# Reshaping an antibody Fv against a bacterial DUF5678 protein

The binder covered a broad surface of a bacterial DUF5678 domain-containing protein. At its center were a helix bearing both charged and nonpolar side chains, and the loop and strand that follow it. Around these lay an acidic stretch of another helix, a long loop near the N-terminus, and the C-terminal tail.

Target sequence: MTQLTPKQPPRRGRIFPERTLSPEELARRKAEDEAFDQRCWAIFERVRPELIQEHYGWYVGVEPDSGDYFIDADRMQAHKKVLEKYPNTDHFVYCLNETGTTGRI

Starting Fv: VH: QVQLVQSGAEVKKPGASVKVSCKASGYTFTKYFINWVRQAPGQGLEWMGEIDALDGETYYDEKFQGRVTMTRDTSISTAYMELSRLRSDDTAVYYCARSRYYFSSGFDYWGQGTTVTVSS VL: DIQMTQSPSFLSASVGDRVTITCRASQSVILALAWYQQKPEKAPKRLIYKASNLESGVPSRFSGSGSGTEFTLTISSLQPEDFATYYCQQGYDLPLTFGQGTKLEIK

In silico complex, binder last:
């Protein structure tokens, strides 16, 4: 019995088996990603109208558990501001414009 | 299954260019960054740069600035790394790897690697 | 650039041993630190993210700790499949940088 992408066999001298996720686990992870995206977007939509006139094209880092946000003209600095205050939670950084992205979709 | 499948091995002469592809499957390609990391024989890992798959924005390590170009084609969920003016010390395995939250958590999935040999 | 220094560079150990690998950053990276395992001729695999969070499917004998400039990967009881090279990586600032690696071999 041989596995090319090792799945759940008895292990001897091989590293961790290559992960193969069940369809149920893949669906769960996708749902978690979508929920995270929605929570971050809700914060961005709330704050965008108040920020966009003076800071168009800046970046907004949002932390969805706290609802906190941070702005900077530089994308990396917005990211670092969130990371420094919320180092153990995930966050997202939006561009302060009509789509939340830097443009080329 | 989340997969990153890279193009095959390349043998190049000094001064040439190489373009490595990385095809993503099993996830929403535009929600992640693609990072490029190389590993010379017997050596450690060296980060080269990243591309945001959504908007194509890139950051390159200074060592590769002017020689590296990272692109992507969202219609086929594929990222590319092109390295020009190759030297013998560019001989390495080149990996693509994804990250989501501005890479502060590292890279959860990696391609299988592409061996590039530059021989004089 | 943030320099990442691992110690030791090479480690020989027996099955059942407790193993500790240290990673030191030249400046604070807060908790933005990942650990990878790499087998010969294979891509690295993430074990630990944000210093101490265990990746799904990674055995609980692996643990990570630390913050700021000093981080530790621990394997509480070494298994045959754990013999590999281990890398730390900071995710705080660009360029992203890796430690030089720690090769763990069976004694």
């Amino acid at each position: 019995m041989t596995q090319l992408t090792p799945k759940q066999p008895p292990r001897r001298g091989r590293i961790f088996p290559e992960r193969t996720l069940s369809p149920e686990e893949l669906a769960r992870r996708k749902a978690e990603d979508e929920a995270f995206d929605q929570r971050c977007w809700a914060i961005f939509e709330r704050v965008r109208p108040e920020l966009i006139q003076e800071h168009y094209g800046w970046y907004v880092g949002v932390e969805p558990d706290s609802g906190d946000y941070f702005i900077d003209a530089d994308r990396m600095q917005a990211h670092k501001k969130v990371l420094e205050k919320y180092p153990n939670t995930d966050h997202f950084v939006y561009c302060l414009n009509e789509t939340g992205t830097t443009g080329r979709i | 299954q989340v997969q990153l499948v890279q193009s095959g091995a390349e043998v190049k002469k000094p001064g040439a260019s190489v373009k490595v592809s990385c095809k993503a499957s099993g996830y929403t390609f535009t929600k992640y960054f693609i990072n490029w990391v190389r590993q010379a024989p017997g050596q450690g890992l060296e980060w080269m740069g990243e591309i945001d798959a959504l908007d194509g924005e890139t950051y390159y390590d200074e060592k590769f600035q002017g020689r590296v170009t990272m692109t992507r084609d969202t219609s086929i969920s594929t990222a590319y790394m092109e390295l020009s003016r190759l030297r013998s010390d560019d001989t390495a395995v080149y990996y693509c790897a994804r990250s989501r939250y501005y890479f502060s958590s590292g890279f959860d999935y990696w391609g299988q690697g592409t061996t590039v040999t530059v021989s004089s | 650039d943030i320099q990442m220094t691992q110690s030791p560079s090479f480690l020989s150990a027996s099955v059942g041993d407790r193993v500790t690998i240290t990673c030191r950053a030249s400046q604070s990276v807060i908790l933005a630190l990942a650990w990878y395992q790499q087998k010969p001729e294979k891509a690295p695999k993430r074990l630990i993210y944000k210093a101490s969070n265990l990746e799904s499917g990674v055995p609980s004998r692996f643990s990570g700790s630390g913050s700021g400039t000093e981080f530790t990967l621990t394997i509480s009881s070494l298994q045959p499949e754990d013999f590999a090279t281990y890398y730390c990586q900071q995710g705080y600032d660009l360029p992203l940088t890796f430690g030089q690696g720690t090769k763990l071999e069976i004694k």

All structures and effects described here were computed, with each verdict resting on a prediction of the interface and none on an experiment. Binder residues carry H: or L: for the heavy or light chain and are numbered sequentially along each chain, not by an antibody scheme. Residues without a prefix belong to the target.

In the starting model, CDR-H3 reached from Asp37 on the acidic helix to Arg75, Met76, His79 and Leu83 on the central one. CDR-H2 met Arg75 and the tail, the light-chain loops lay against the stretch from Met76 to Asp90, and the light framework cradled Phe16. Each design was made from the template, meaning the best design up to that point, beginning with this Fv.

## Design 1

H:Phe103→Tyr + L:Ala32→Leu had a negative predicted effect. In the template, H:Phe103 rested against Met76 and L:Ala32 just grazed Leu83. An added hydroxyl or a bulkier side chain may have fitted poorly beside these nonpolar residues, but the mutant could not be placed reliably, so its contacts were unknown. The starting Fv remained the template.

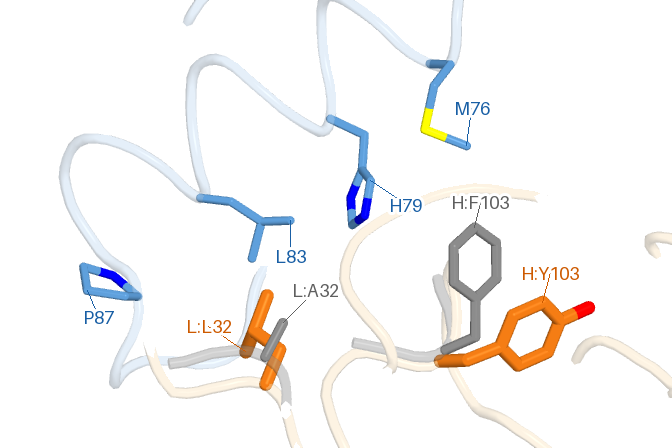
H:Phe103→Tyr + L:Ala32→Leu near Met76, His79, Leu83 and Pro87, with old side chains in gray, new ones in orange and target residues in blue. In every panel, a dashed line is a polar contact in that particular model; some don't hold up in repeat predictions, and the text doesn't count them.

## Design 2

For H:Asp52→Phe + H:Arg100→Lys + H:Gly106→His, the predicted effect was negative, and none was kept. H:Asp52 had formed a salt bridge with Arg75, whereas phenylalanine only brushed Phe92. H:Lys100 preserved the bridge to Asp37, and H:106 made no lasting contact in either form. Although H:Glu50 took up a bridge to Arg75, H:Phe103 left Met76, and L:Lys50 left Asn88 and Thr89. Removing the aspartate was a plausible cause, though not an isolated one.

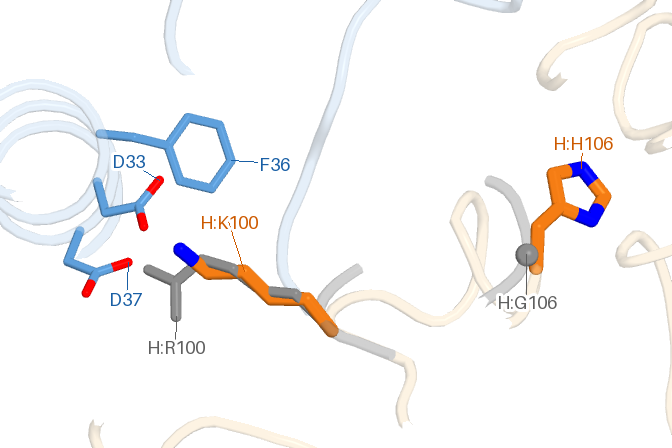
H:Arg100→Lys + H:Gly106→His with target residues Asp33, Phe36 and Asp37.

## Design 3

H:Asp55→Tyr + H:Tyr101→Gly + L:Leu94→Met gave a strongly negative predicted effect and was discarded. H:Asp55 had hydrogen-bonded to Thr102, H:Tyr101 had lain against Phe36 and Asp90, and L:Leu94 had touched Met76. Glycine removed an entire ring and may also have loosened CDR-H3. With no dependable model of the complex, the loss could not be assigned to any one mutation.

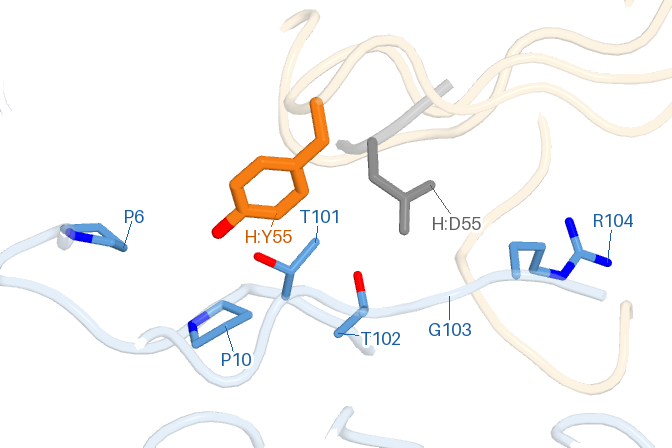
H:Asp55→Tyr beside the target's tail from Thr101 to Arg104.

## Design 4

The pair H:Leu54→Phe + H:Ser104→Tyr was strongly negative in the prediction, leaving the template unchanged. H:Leu54 had leaned on Thr101 and Ile105, and the small H:Ser104 had sat against Leu83. Both were replaced by rings, so crowding was a possibility, particularly where tyrosine replaced serine. The mutant's placement was too uncertain to check this.

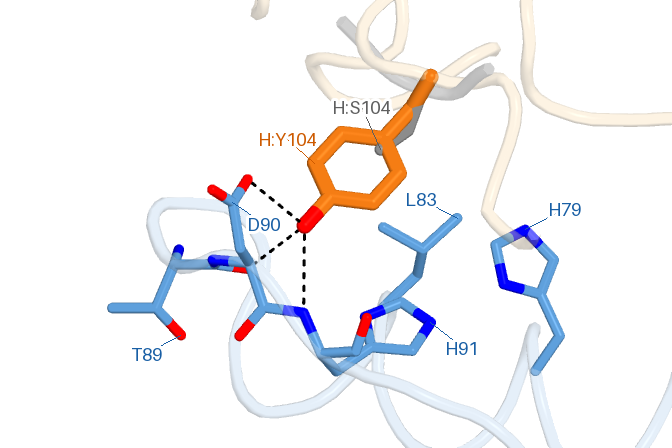
H:Ser104→Tyr among target residues His79, Leu83, Thr89, Asp90 and His91.

## Design 5

H:Gly56→Asp + L:Ile30→Leu + L:Leu96→Trp had a positive predicted effect and became the template. Previously idle positions now reached the target: H:Asp56 formed a salt bridge with Arg104, and the large ring of L:Trp96 met Met76. L:Leu30 stayed on Glu84 while trading Pro87 for Leu83. The new charge pair and nonpolar contacts probably outweighed the departure of H:Phe103 from Met76 and the lost hydrogen bond between L:Asn53 and Asn88.

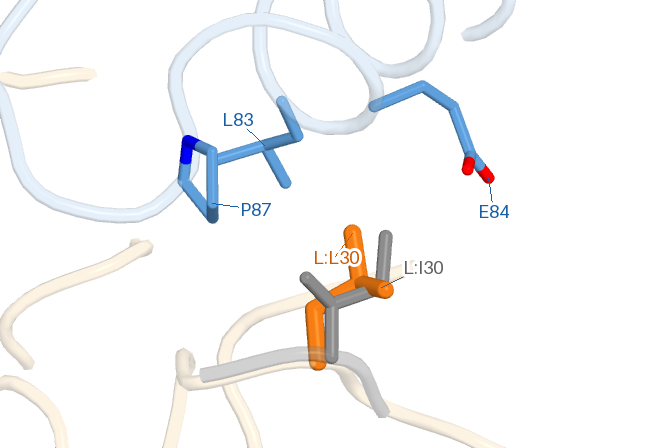
L:Ile30→Leu next to target residues Leu83, Glu84 and Pro87.

## Design 6

With H:Leu54→Gly + H:Glu57→Asp + L:Leu30→Ile, the predicted effect was about neutral, so design 5 stayed the template. Glycine gave up the contact with Thr101. The shorter acid at H:57 retained both the Arg75 salt bridge and the Thr102 hydrogen bond, and L:Ile30 touched Pro87 as well as Leu83 and Glu84. These positions appeared tolerant, although a gain could have masked a loss.

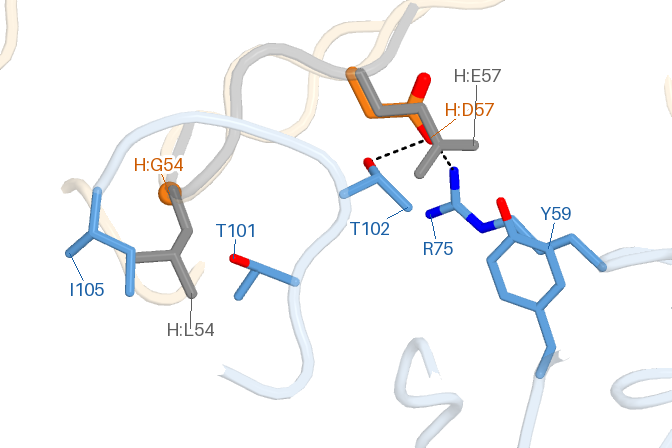
H:Leu54→Gly + H:Glu57→Asp with target residues Arg75, Thr101, Thr102 and Ile105.

## Design 7

H:Phe33→Leu + H:Asp56→Gly was predicted to have a negative effect and was dropped. Returning H:56 to glycine erased the salt bridge to Arg104, while H:Leu33 lost the ring's glancing contact with Arg75. Elsewhere, H:Tyr102 came away from His79. Read alongside design 5, this supported an acid facing Arg104, though neither design changed that position alone.

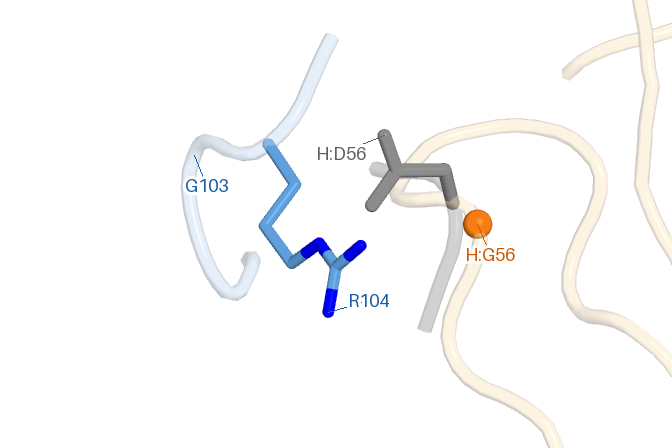
H:Asp56→Gly beside target residues Gly103 and Arg104.

## Design 8

Combining H:Tyr102→Met + H:Ser105→Arg produced a positive predicted effect, and both mutations entered the template. Methionine lost the tyrosine's hydrogen bond to Arg75 but still lay against Arg75, His79 and Val93, and its flexible chain also reached Met76. H:Ser105 had scarcely reached Asp90, whereas the long, positively charged arginine formed a salt bridge with it. L:Lys50 gave up its own bridge to Asp90 and gained a hydrogen bond to the Pro87 backbone.

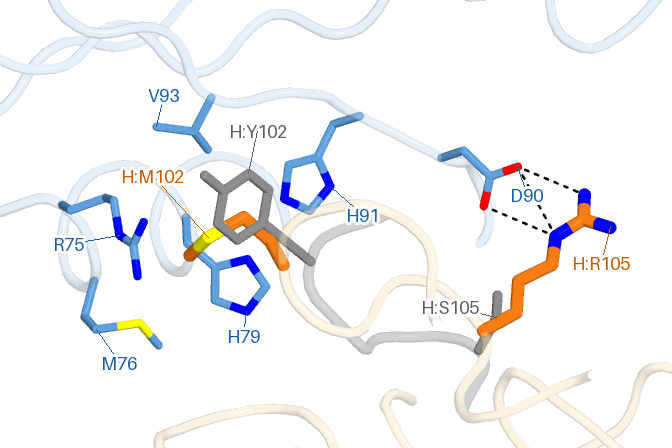
H:Tyr102→Met + H:Ser105→Arg with target residues Arg75, Met76, His79, Asp90 and Val93.

## Design 9

The predicted effect of H:Arg100→His + L:Leu94→Val was strongly negative, and design 8 remained the template. There, H:Arg100 bridged both Asp33 and Asp37, and L:Leu94 touched Met76. Histidine is shorter than arginine and mostly uncharged at neutral pH, while valine has less reach than leucine. Either contact could therefore have failed, but no trustworthy structure emerged to show which.

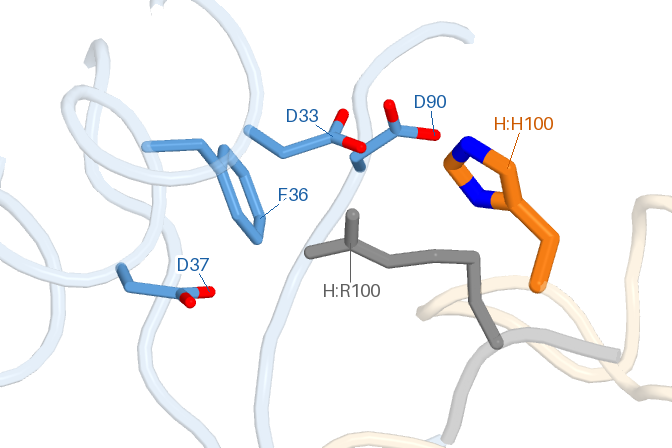
H:Arg100→His near target residues Asp33, Phe36, Asp37 and Asp90.

## Design 10

H:Met102→Asp + L:Leu30→Trp had a large negative predicted effect and was set aside. H:Met102 had nestled among Arg75, Met76, His79 and Val93, and L:Leu30 against Leu83 and Glu84. Despite the nearby arginine, a short carboxylate would probably be costly to strip of water in that partly nonpolar site, and tryptophan may have crowded the helix. Both ideas remained inferences because the complex was not modelled with confidence.

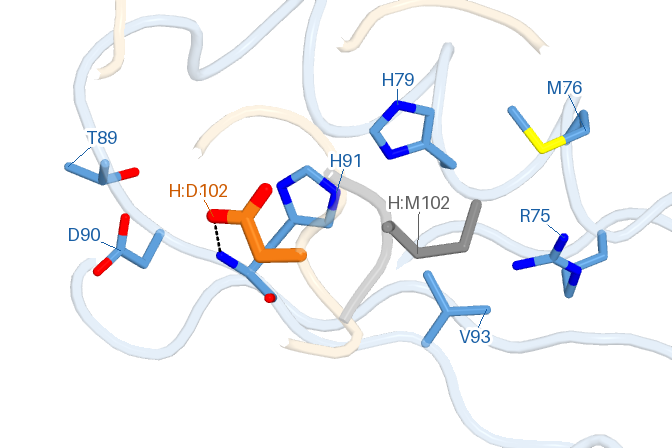
H:Met102→Asp among target residues Arg75, Met76, His79, Asp90 and Val93.

## Design 11

For H:Thr28→Asp + L:Leu30→Lys, the prediction was negative and the template stood. H:28 had no stable target contact before or after. L:Lys30 gained a salt bridge with Glu84 but lost the leucine's contact with Leu83. The binder also shifted, and H:Met102 left His79. The new charge pair apparently did not repay the disturbed packing.

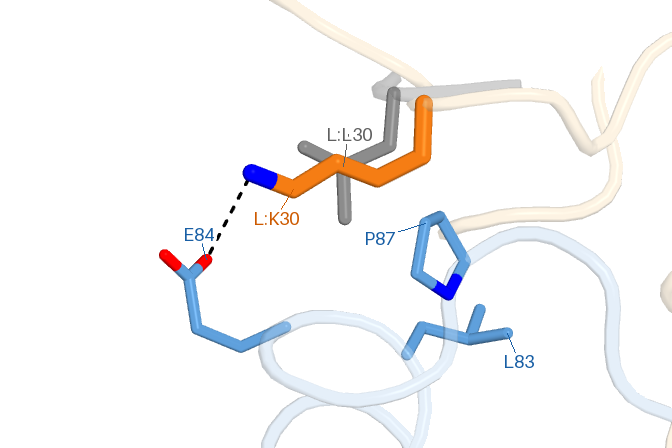
L:Leu30→Lys next to target residues Leu83, Glu84 and Pro87.

## Design 12

H:Met102→Tyr + L:Tyr92→Phe showed a negative predicted effect and was not retained. L:Phe92 reproduced the tyrosine's contacts with Lys80 and Leu83 and its backbone hydrogen bond to His79. In contrast, H:Tyr102 held Arg75 and Val93 but lost Met76 and His79, and the binder moved on the target. The contacts thus pointed more to H:102 than to the missing light-chain hydroxyl.

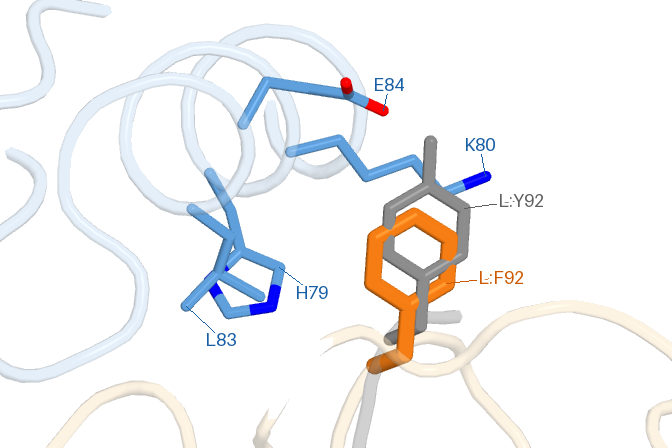
L:Tyr92→Phe with target residues His79, Lys80, Leu83 and Glu84.

## Design 13

Together, H:Glu50→Gln + H:Asp55→Asn + H:Arg100→His had a strongly negative predicted effect, so none was carried forward. H:His100 lost the bridges to Asp33 and Asp37 and found no steady substitute. H:Asn55 still bonded to Thr102 but no longer to the backbone of Gly103 or Arg104. Neither residue at H:50 engaged the target consistently. As in design 9, a large loss accompanied histidine at H:100, suggesting that positive charge there mattered.

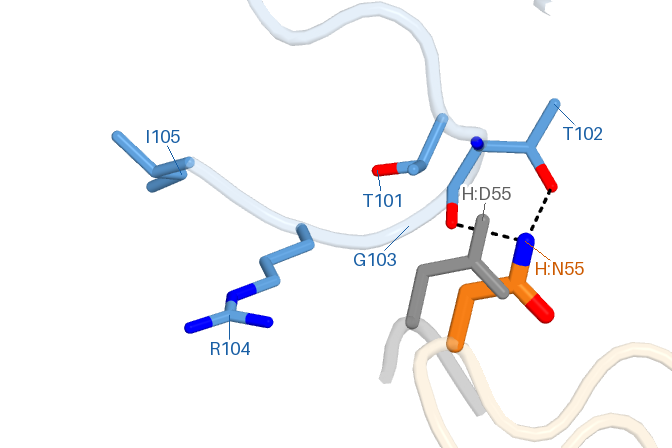
H:Asp55→Asn along the target's tail from Thr101 to Ile105.

## Design 14

H:Ser104→His + H:Arg105→Thr came out strongly negative in the prediction and was rejected. Both template residues had held Asp90, the serine by a hydrogen bond and the arginine by a salt bridge. Afterward, H:His104 only skimmed His79 and H:Thr105 hardly reached Asp90. The binder shifted, and H:Asp55 lost hydrogen bonds to the tail. L:Lys50 resumed its bridge to Asp90, which evidently did not compensate.

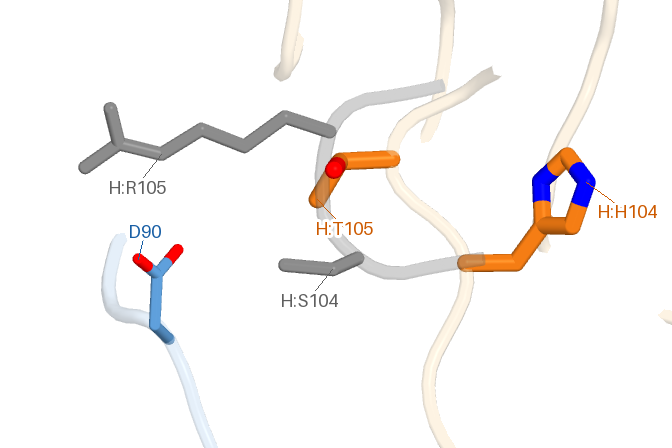
H:Ser104→His + H:Arg105→Thr beside target residue Asp90.

## Design 15

With H:Arg105→Tyr + L:Leu30→Ile, the predicted effect was strongly negative, and the template was unchanged. Tyrosine replaced the Asp90 salt bridge with faint contacts to Thr89 and Asp90. L:Ile30 exchanged Leu83 for Pro87, and in the shifted complex L:Lys50 bonded to the backbone of Asn88 instead of Pro87 and Thr89. Since the same isoleucine had appeared in the neutral design 6, losing the arginine was the likelier cause.

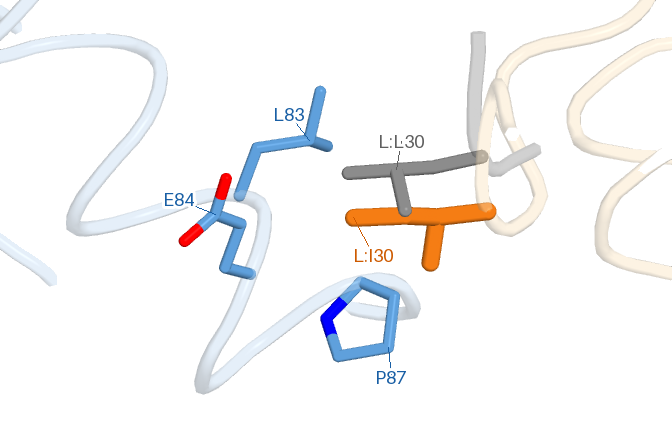
L:Leu30→Ile near target residues Leu83, Glu84 and Pro87.

## Design 16

H:Tyr101→Met + L:Lys50→Ser + L:Tyr92→Ile had a large negative predicted effect and went no further. In the template, H:Tyr101 hydrogen-bonded to Arg75 and covered Phe92 and Val93, L:Lys50 bonded to the backbone of Pro87 and Thr89, and L:Tyr92 lay across Lys80 and Leu83. Removing both rings and the long lysine may have weakened several sites at once, but the model was too uncertain to reveal new contacts.

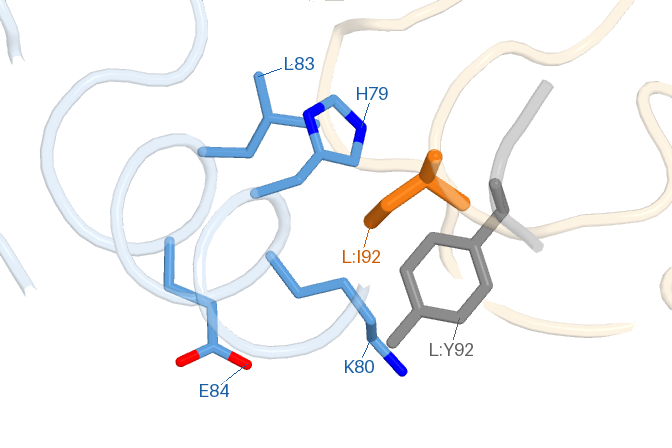
L:Tyr92→Ile with target residues His79, Lys80, Leu83 and Glu84.

## Design 17

The prediction for H:Asp55→Pro + H:Tyr101→Trp was negative, so neither was adopted. Proline, which has no carboxylate or backbone NH, touched Thr101 but lost the aspartate's hydrogen bonds along the tail. H:Trp101 stayed against Phe92 and Val93 and met Arg75 without the former hydrogen bond, while neighboring H:Met102 came off Arg75 and His79. Either mutation could have accounted for the decline.

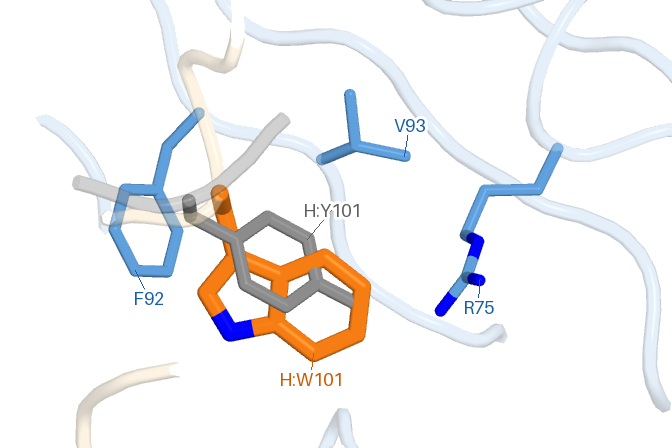
H:Tyr101→Trp beside target residues Arg75, Phe92 and Val93.

## Design 18

H:Leu54→Tyr + H:Met102→Trp had a positive predicted effect and replaced design 8 as the template. H:Tyr54 touched Ile105 in addition to Thr101. H:Trp102 kept the methionine's contacts with Arg75, Met76, His79 and Val93 and extended to His91 and Phe92. Its broad ring probably filled the space between helix and strand more completely, although L:Tyr92 lost its backbone bond to His79. The share of each mutation was not separated.

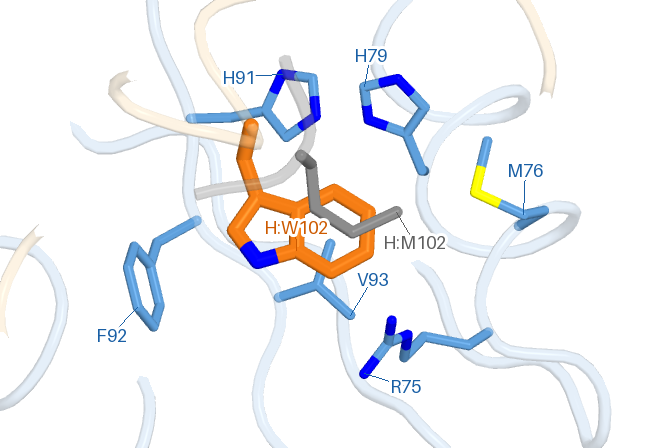
H:Met102→Trp among target residues Arg75, Met76, His79, His91, Phe92 and Val93.

## The final template

Design 18 was the best overall, with a confidently modelled interface and a strongly positive predicted effect relative to the start. It carried H:Leu54→Tyr + H:Gly56→Asp + H:Tyr102→Trp + H:Ser105→Arg + L:Ile30→Leu + L:Leu96→Trp.

Final Fv: VH: QVQLVQSGAEVKKPGASVKVSCKASGYTFTKYFINWVRQAPGQGLEWMGEIDAYDDETYYDEKFQGRVTMTRDTSISTAYMELSRLRSDDTAVYYCARSRYWFSRGFDYWGQGTTVTVSS VL: DIQMTQSPSFLSASVGDRVTITCRASQSVLLALAWYQQKPEKAPKRLIYKASNLESGVPSRFSGSGSGTEFTLTISSLQPEDFATYYCQQGYDLPWTFGQGTKLEIK

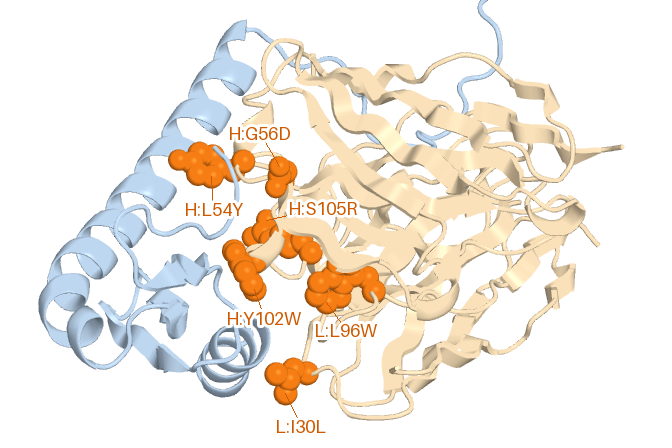
The whole final complex, with the target in pale blue, the binder in pale orange and side chains that differ from the start as orange spheres.

## What this target wants from a binder

Because mutations always came in groups, preferences at single positions were inferred. At the center, the predictions favored a large, mostly nonpolar side chain at H:102 that reached Met76 and His79 as well as Val93. Methionine and tryptophan both did so, whereas tyrosine missed Met76. Along the same helix, the favored designs placed leucine at L:30 against Leu83, an aromatic ring at L:92 over Lys80 and Leu83, and an acid at L:93 opposite Lys80.

Around that center, the predictions favored complementary charges: H:Arg100 and H:Lys31 toward Asp37, H:Arg105 toward Asp90, and H:Asp56 toward Arg104. The tail also suited the hydrogen bonds of H:Asp55 and accepted tyrosine at H:54, although glycine there appeared tolerable. Framework contacts with Phe16 and Thr20 persisted, but the binder residues making them were never varied.

The predictions argued against histidine at H:100, threonine or tyrosine at H:105, rings in place of H:Ser104, an acid at H:102, and replacing H:Asp55 or H:Tyr101. They also discouraged trading nonpolar contact for a salt bridge at L:30. Overall, they favored filling the site between helix and strand while keeping the charge pairs with Asp37, Asp90 and Arg104 intact.